The target was a bacterial PTS sugar transporter subunit IIA, with the sequence: MKLNEILVREACVVDMKARTKKEALRELSEVLAGSVKGLDGAGLLDMLLEREKLGTTAMGDGIAIPHARIEALERLLASFGRSRQGVDFDSVDGKPTHLFFLLVAPGREGSAHLLTLARLSRMLSSPEFRSKLLDVESNDDFFRVLEEEESRQ

The starting design, a 93-residue minibinder, had the sequence: SKKKKKKEIEKELEEIKKELKEQFDAVKDIVDDEEKEEFKEIIKELIDLFDKKKKKLEKGKYENAFNFVMELLTEMIELLKEAKKKKEEEKEE

The two are predicted to dock like this:
């Protein structure tokens, strides 16, 4: 499954304003819910915060992949966020998080969710890809960078 | 200490990896070919992710990164168990 197919273009936020974990999750949740009919933004935020209590989804190197399951969701959805100033997201390396991939899965379907999380983690291990994402200036720019990276496999 | 904690995390991940293989072997011949290939692909990606994180273990601050990998591996194990249970129930009916 390609990220381009699950990413909600209008919900990507290349200029995030949040400074804290809760603010970042709220910002991403509200924009995604505003772009997806029937998605409850407050409910999504609650599920994301509940998931973070099990352990931060910040992975180091300025990356987080917040994720949750929403029972009523019919398909896997994702969005991207970039914070130039960084967010205090409880990263294991103690540094701010700048790149966010929000992933939201249907309640009873876990396999695509797992594959996507694993592939995202692998792609984001590339310093070159991370550097390109830090430099995007618009949602269109983000999708161009993503498509180039996905064509490299 | 940090060294002891990393060794315990590493051992736990190796045990989960072993269980993942056992659970896949238990279900691979009773699910259809499409589902079998999907499971193989996910398992391969999870193991590759684990191996990359293991290479960086000596750098110290891995606890949350390994917790992320442990979460994914554990979810995959539960998915395999549920697939097996579902197929066994279908046979009995």
């Amino acid at each position: 499954m390609k990220l381009n197919e699950i990413l909600v273009r209008e919900a990507c936020v290349v200029d995030m304003k949040a400074r804290t974990k809760k603010e970042a999750l709220r910002e991403l949740s509200e924009v995604l819910a505003g772009s997806v009919k029937g998605l409850d933004g407050a409910g999504l935020l609650d599920m994301l915060l509940e998931r973070e209590k099990l352990g931060t989804t910040a992975m180091g190197d300025g990356i987080a992949i917040p994720h949750a399951r929403i029972e009523a969701l019919e398909r896997l959805l994702a969005s991207f966020g970039r914070s130039r100033q960084g967010v205090d997201f409880d990263s294991v390396d103690g540094k701010p998080t700048h790149l966010f991939f929000l992933l939201v899965a249907p309640g009873r379907e876990g396999s695509a969710h797992l594959l996507t999380l694993a592939r995202l983690s692998r792609m984001l291990s590339s310093p070159e890809f991370r550097s390109k994402l830090l430099d995007v200036e618009s949602n269109d720019d983000f999708f161009r960078v993503l498509e180039e990276e996905e064509s490299r496999q | 200490s940090k060294k002891k904690k990393k060794k315990e995390i590493e051992k736990e991940l190796e045990e989960i990896k072993k269980e993942l293989k056992e659970q896949f072997d238990a279900v691979k011949d009773i699910v259809d070919d499409e589902e079998k290939e999907e499971f193989k692909e996910i398992i391969k990606e999870l193991i590759d992710l684990f191996d990359k994180k293991k290479k960086k273990l000596e750098k110290g601050k891995y606890e949350n990164a390994f917790n992320f990998v442990m979460e994914l591996l554990t979810e995959m194990i539960e998915l395999l168990k549920e697939a097996k249970k579902k197929k066994e129930e279908e046979k009995e009916e």

The site combined a helical stretch of the target, from His113 to Ser125, with the preceding Gly110 and Ser111. It extended across His67 and Arg51 to loops carrying Thr56, Met59, Asp61 and Val92. The binder presented its second helix mainly to the helical stretch, while its third ran from the target's Val92 to Gly110. All structures and binding effects described here were computed, and none was measured. Each design was compared with the best so far, the incumbent, which was initially the starting design.

With Glu71Tyr in the sequence, predicted affinity was essentially unchanged. In the binder's third helix, Glu71 had formed a salt bridge with the target's Arg51 and a hydrogen bond with His67. Tyrosine packed against both instead, and the binder's Lys53 gained a hydrogen bond to the target's Ser125. New contacts appeared to offset those lost, and the replacement was not kept.

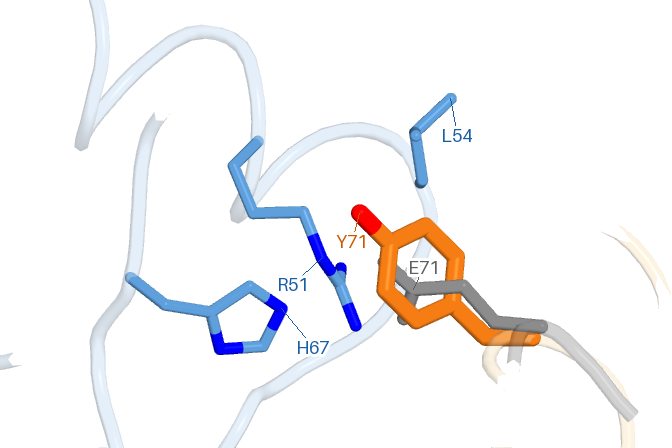
Glu71Tyr near the target's Arg51, Leu54 and His67, with the old side chain gray, the new one orange and target residues blue. Only one of the repeated predictions is pictured each time, with dashes for its possible hydrogen bonds; the text counts only contacts that most of the models share.

Against the target, the Glu38Leu design was predicted to perform on a par with the incumbent. Glu38, in the second helix, had hydrogen-bonded to the target's Ser111, whereas leucine merely rested against it. The bond was probably worth little, as is common where water competes for polar groups.

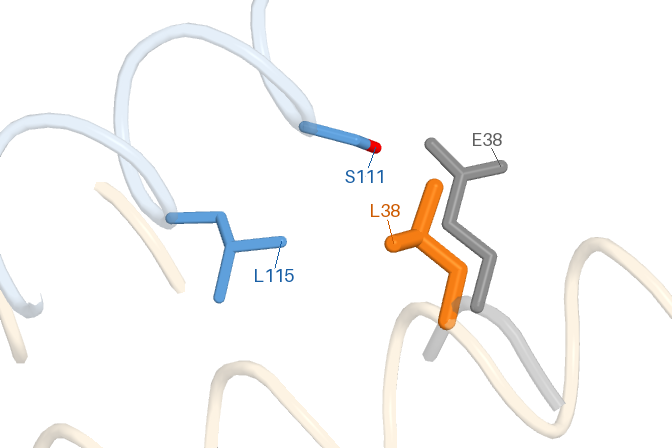
Glu38Leu beside the target's Ser111 and Leu115.

Introduced together, Leu46Arg and Lys53Arg produced a large loss in predicted binding. Both lay in the second helix, where Leu46 had grazed the target's Leu114 and Ala118, and Lys53 its Met59 and Ser121. The design could not be placed reliably on the target, so its contacts offered no explanation. A long, charged side chain at position 46 would plausibly suit those nonpolar neighbours poorly, but neither replacement was tested alone.

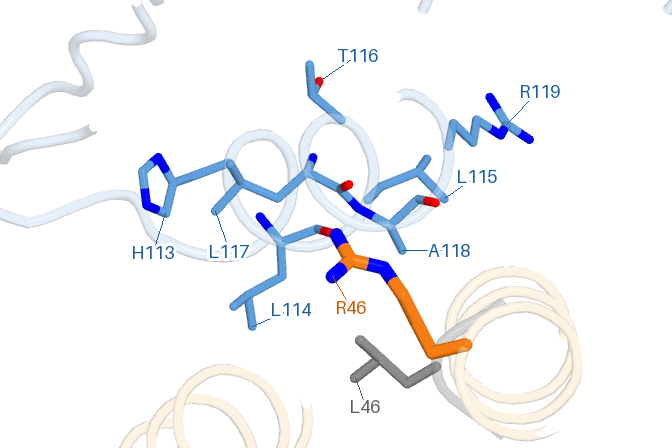
Leu46Arg, laid onto the incumbent's pose, beside target residues His113 to Arg119.

The Glu45Ala replacement was neutral with respect to modelled affinity. From the second helix, Glu45 had formed a salt bridge with the target's Arg122 and packed against Leu115 and Arg119. Alanine touched Ala118 instead, while the binder's Lys53 gained a hydrogen bond to the backbone of the target's Met59. The salt bridge thus seemed dispensable in this background.

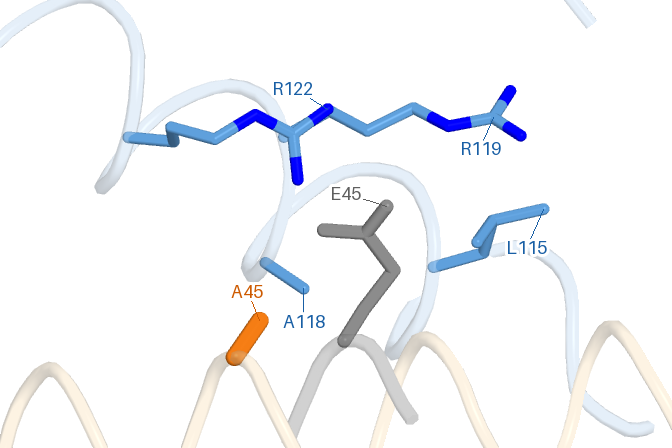
Glu45Ala with the target's Leu115, Ala118, Arg119 and Arg122.

The binder with Leu49Met was expected to bind about as avidly as the incumbent. Leu49, further along the second helix, had packed against the target's Ala118 and Ser121; the more flexible methionine reached Met59 instead. The pose shifted, and the binder's Glu41 gained a salt bridge with the target's Arg122 while other packing was lost. One arrangement apparently replaced another of similar value.

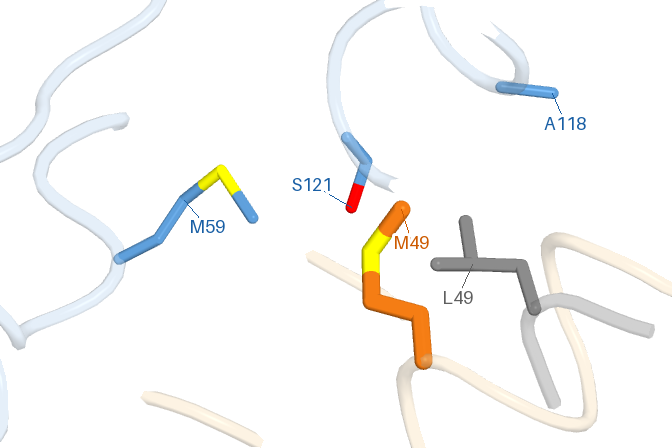
Leu49Met among the target's Met59, Ala118 and Ser121.

Once Asn64Ile was in the sequence, computed affinity stayed about the same. Asn64, early in the third helix, had lain against the target's Thr56 and Val92. Isoleucine retained Val92 and exchanged Thr56 for Met59. These partners suited a nonpolar side chain, yet the exchange brought no evident benefit.

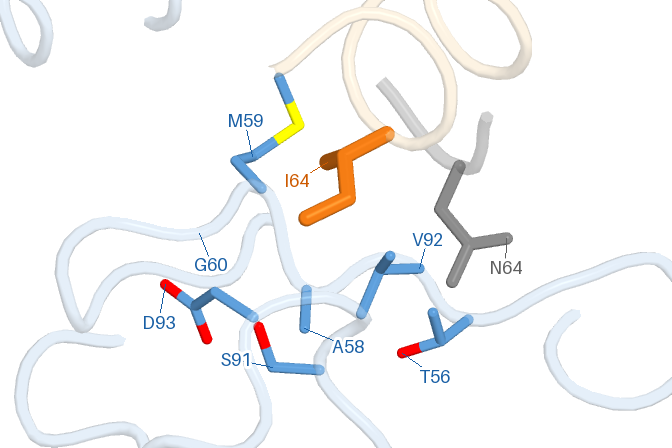
Asn64Ile near the target's Thr56, Met59 and Val92.

The Phe68Asn design performed worse than the incumbent in the prediction. Phe68, in the third helix, had packed against the target's Met59, His67 and Leu117. Asparagine gave up that packing and hydrogen-bonded to Arg51 and the backbone of Thr56. The binder's Leu49 and Leu72 also lost contact with the target's Ala118 and Leu114, respectively. A small amide evidently could not compensate for an aromatic ring covering this largely nonpolar patch.

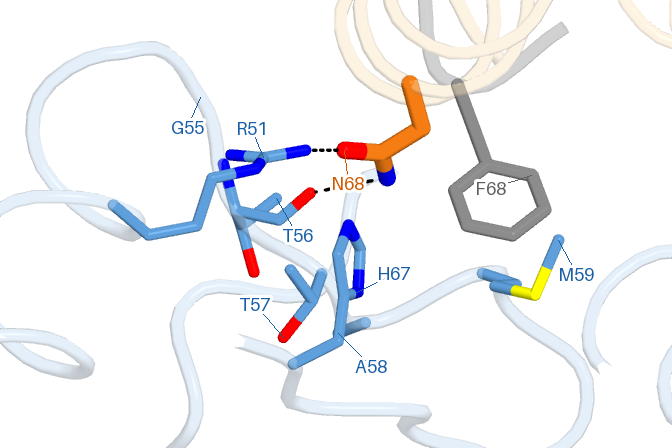
Phe68Asn with the target's Arg51, Thr56, Met59 and His67.

Introduced into the incumbent, Asn64Leu produced no net change in predicted binding. Like isoleucine, leucine packed against the target's Met59 and Val92 in place of Thr56 and Val92. The agreement suggested that greater hydrophobicity at position 64 added little, however the side chain was branched.

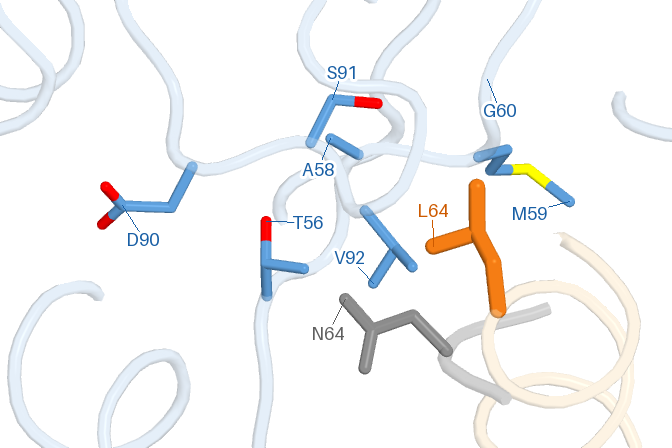
Asn64Leu near the target's Thr56, Met59 and Val92.

The Glu63Val replacement left modelled affinity much as it was. Glu63, in the third helix, had only brushed the target's Val92, and valine made no lasting contact with the target. The position appeared too peripheral for its charge to matter.

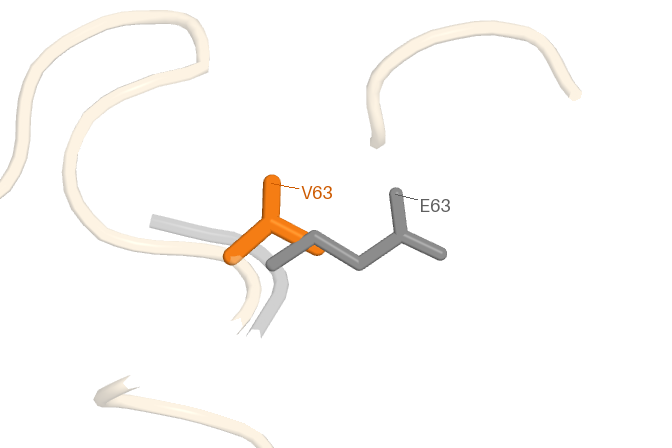
Glu63Val, with no target residue close enough to be drawn.

The binder with both Glu71Tyr and Leu79Val was expected to bind as avidly as the incumbent. Tyrosine again replaced polar bonds to the target's Arg51 and His67 with packing. Further along the third helix, Leu79 had packed against the target's Gly110 and Ser111, and the shorter valine retained only Ser111. Since Glu71Tyr had been neutral alone, valine seemed to be tolerated. The starting design remained the incumbent.

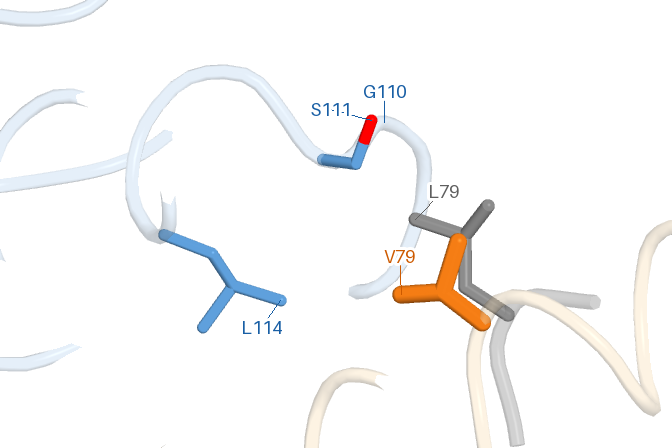
Leu79Val beside the target's Gly110, Ser111 and Leu114.

Once Phe39Tyr and Leu79Val were both present, predicted affinity was higher. Phe39, in the second helix, had made no persistent target contact, whereas tyrosine, with its added hydroxyl, just reached the target's Ser111. Val79 lay only lightly against the target's Gly110, Ser111 and Leu114, and the binder's Glu71 lost its hydrogen bond to His67. These contacts did not explain the gain. Valine had brought no benefit alongside Tyr71, but Phe39Tyr was never tested alone, so credit belonged to the pair. Both replacements were carried forward in the new incumbent.

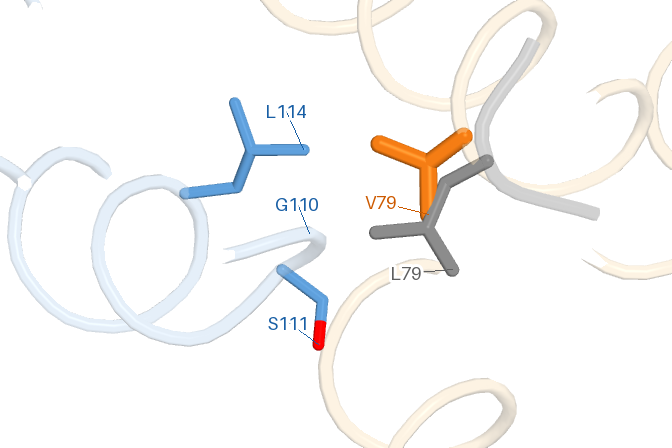
Leu79Val, made together with Phe39Tyr, near the target's Gly110, Ser111 and Leu114.

Against the target, the Ala65Leu design was predicted to perform far better than the incumbent. Ala65, early in the third helix, had only skimmed the target's Val92, while leucine packed against Met59. In the second helix, Glu38 gained packing with the target's Leu115, and Glu41 gained packing with Arg119 and a salt bridge with Arg122, although some contacts with Ser111 and Ser121 were lost. The larger side chain probably filled space beside the methionine and improved the seating of the binder. Isoleucine and leucine at position 64 had also reached Met59, without benefit, so the direction of approach seemed to matter. This design became the incumbent.

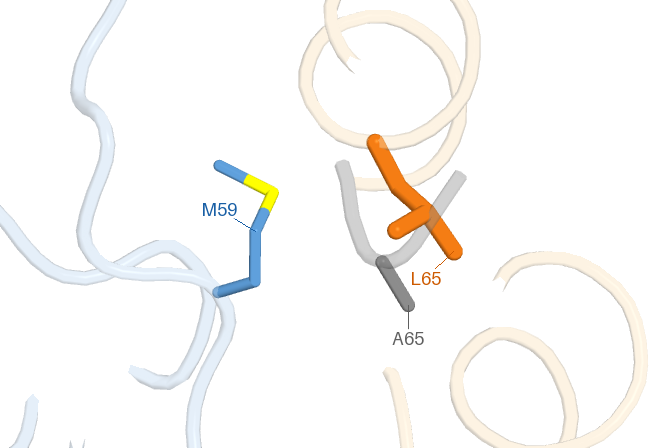
Ala65Leu beside the target's Met59.

Introduced into that incumbent, Glu45Lys produced a large loss in computed binding. Lysine still packed against the target's Ala118 and Arg122, but it placed a positive charge near Arg122 where glutamate had formed a salt bridge. The binder's Glu41 lost its packing with the target's Leu115 and Arg119, and Leu65 no longer packed against Met59. Alanine had been tolerated here, albeit in the starting design, so repulsion was a likelier cause than loss of the salt bridge alone.

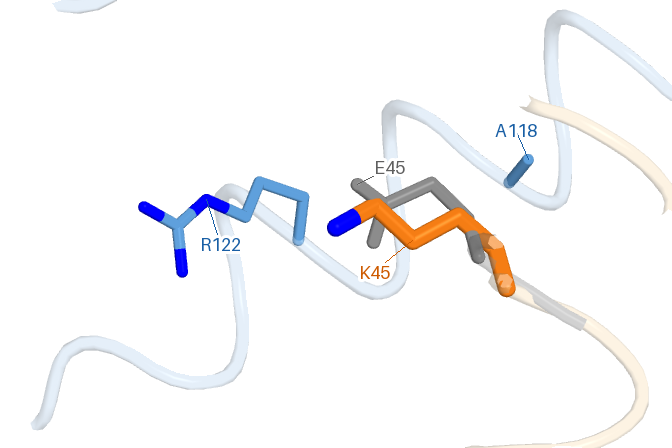
Glu45Lys with the target's Ala118 and Arg122.

The combined Gln23Ala and Glu71Tyr replacements greatly reduced predicted affinity. Position 23, in the first helix, made no stable target contact with either side chain. Tyr71 packed against the target's Arg51 and Leu54 in place of the salt bridge to Arg51. The pose shifted, and the binder's Glu41 lost its salt bridge with the target's Arg122. Tyrosine was the more direct suspect, despite its earlier neutrality, but an effect of Ala23 on the binder's own structure could not be excluded.

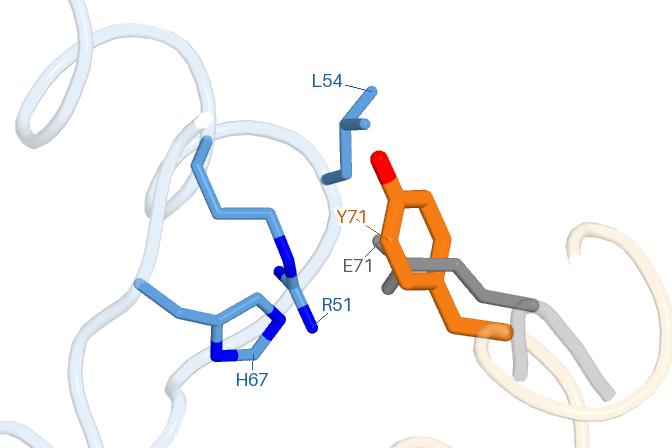
Glu71Tyr, made together with Gln23Ala, near the target's Arg51, Leu54 and His67.

The binder with Lys56Arg was expected to bind about as avidly as the incumbent. At the end of the second helix, lysine and arginine each formed a salt bridge with the target's Asp61. Either positive side chain appeared adequate, and lysine was retained.

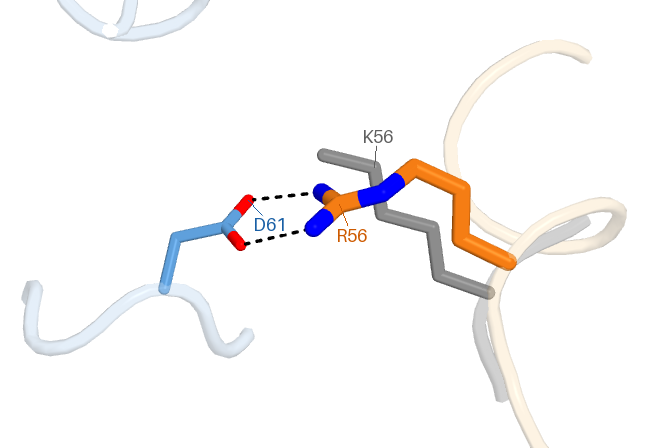
Lys56Arg beside the target's Asp61.

With Lys56Arg and Glu71Tyr together in the sequence, modelled affinity was lower. Arg56 preserved the salt bridge with the target's Asp61, while Tyr71 again traded the Arg51 salt bridge for packing against Arg51 and Leu54. The binder's Leu57 and Leu65 lost their packing with the target's Val92 and Met59, respectively. Because Lys56Arg had been neutral alone, the loss pointed to tyrosine, whose bulk perhaps fitted this incumbent less well than it had the starting design.

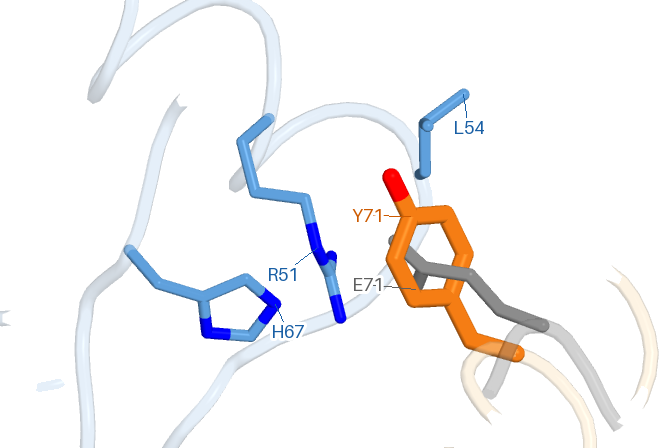
Glu71Tyr, made together with Lys56Arg, near the target's Arg51, Leu54 and His67.

The design combining Glu71Tyr and Met76Leu was predicted to perform worse than the incumbent. In the third helix, leucine packed against the target's Leu114 as methionine had. Tyr71 hydrogen-bonded to the target's Arg51 and packed against it and Leu54, but the salt bridge was gone. The pose shifted, also breaking the salt bridges from the binder's Glu41 and Lys56 to the target's Arg122 and Asp61. The loss was consistent with the other Tyr71 designs on this incumbent, although Met76Leu was not isolated.

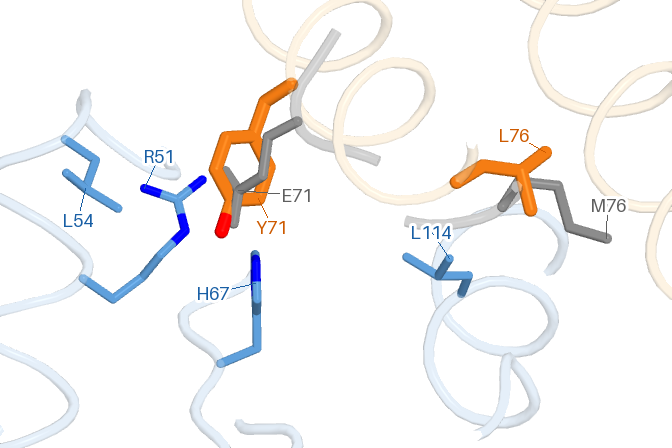
Glu71Tyr and Met76Leu with the target's Arg51, Leu54, His67 and Leu114.

The best design overall carried Phe39Tyr, Ala65Leu and Leu79Val. It was predicted to bind far better than the starting design, with a confidently modelled interface, and had the sequence: SKKKKKKEIEKELEEIKKELKEQFDAVKDIVDDEEKEEYKEIIKELIDLFDKKKKKLEKGKYENLFNFVMELLTEMIEVLKEAKKKKEEEKEE

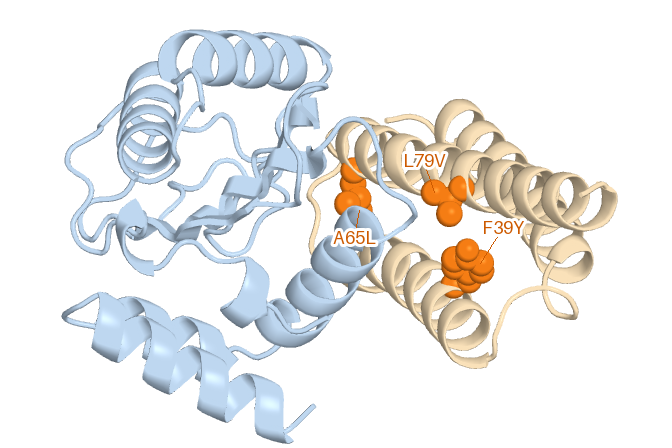
The final complex, with the target pale blue, the binder pale orange and the side chains that differ from the start shown as orange spheres.

Taken together, the predictions favored a nonpolar centre bordered by complementary charges. The best-supported side chains were the binder's Leu65 against the target's Met59 and its aromatic Phe68 against Thr57, Met59 and His67. The binder's Ile42, Leu72 and Met76 covered the target's Leu114 and its neighbours, though their individual importance was not tested. Tyr39 and Val79 were favored as a pair near the target's Ser111. Around this centre, the preferred design placed glutamates at binder positions 41 and 45 facing the target's Arg119 and Arg122, glutamate at 71 facing Arg51, and positive side chains at 53 and 56 facing Asp61.

The predictions disfavored a small polar residue at binder position 68, a positive charge at 45, paired arginines at 46 and 53, and, in the improved binder, combinations containing tyrosine at 71. Nonpolar replacements at 38, 63 and 64 were tolerated but offered no predicted advantage, so added hydrophobicity appeared useful only where it fitted the target closely, as at position 65.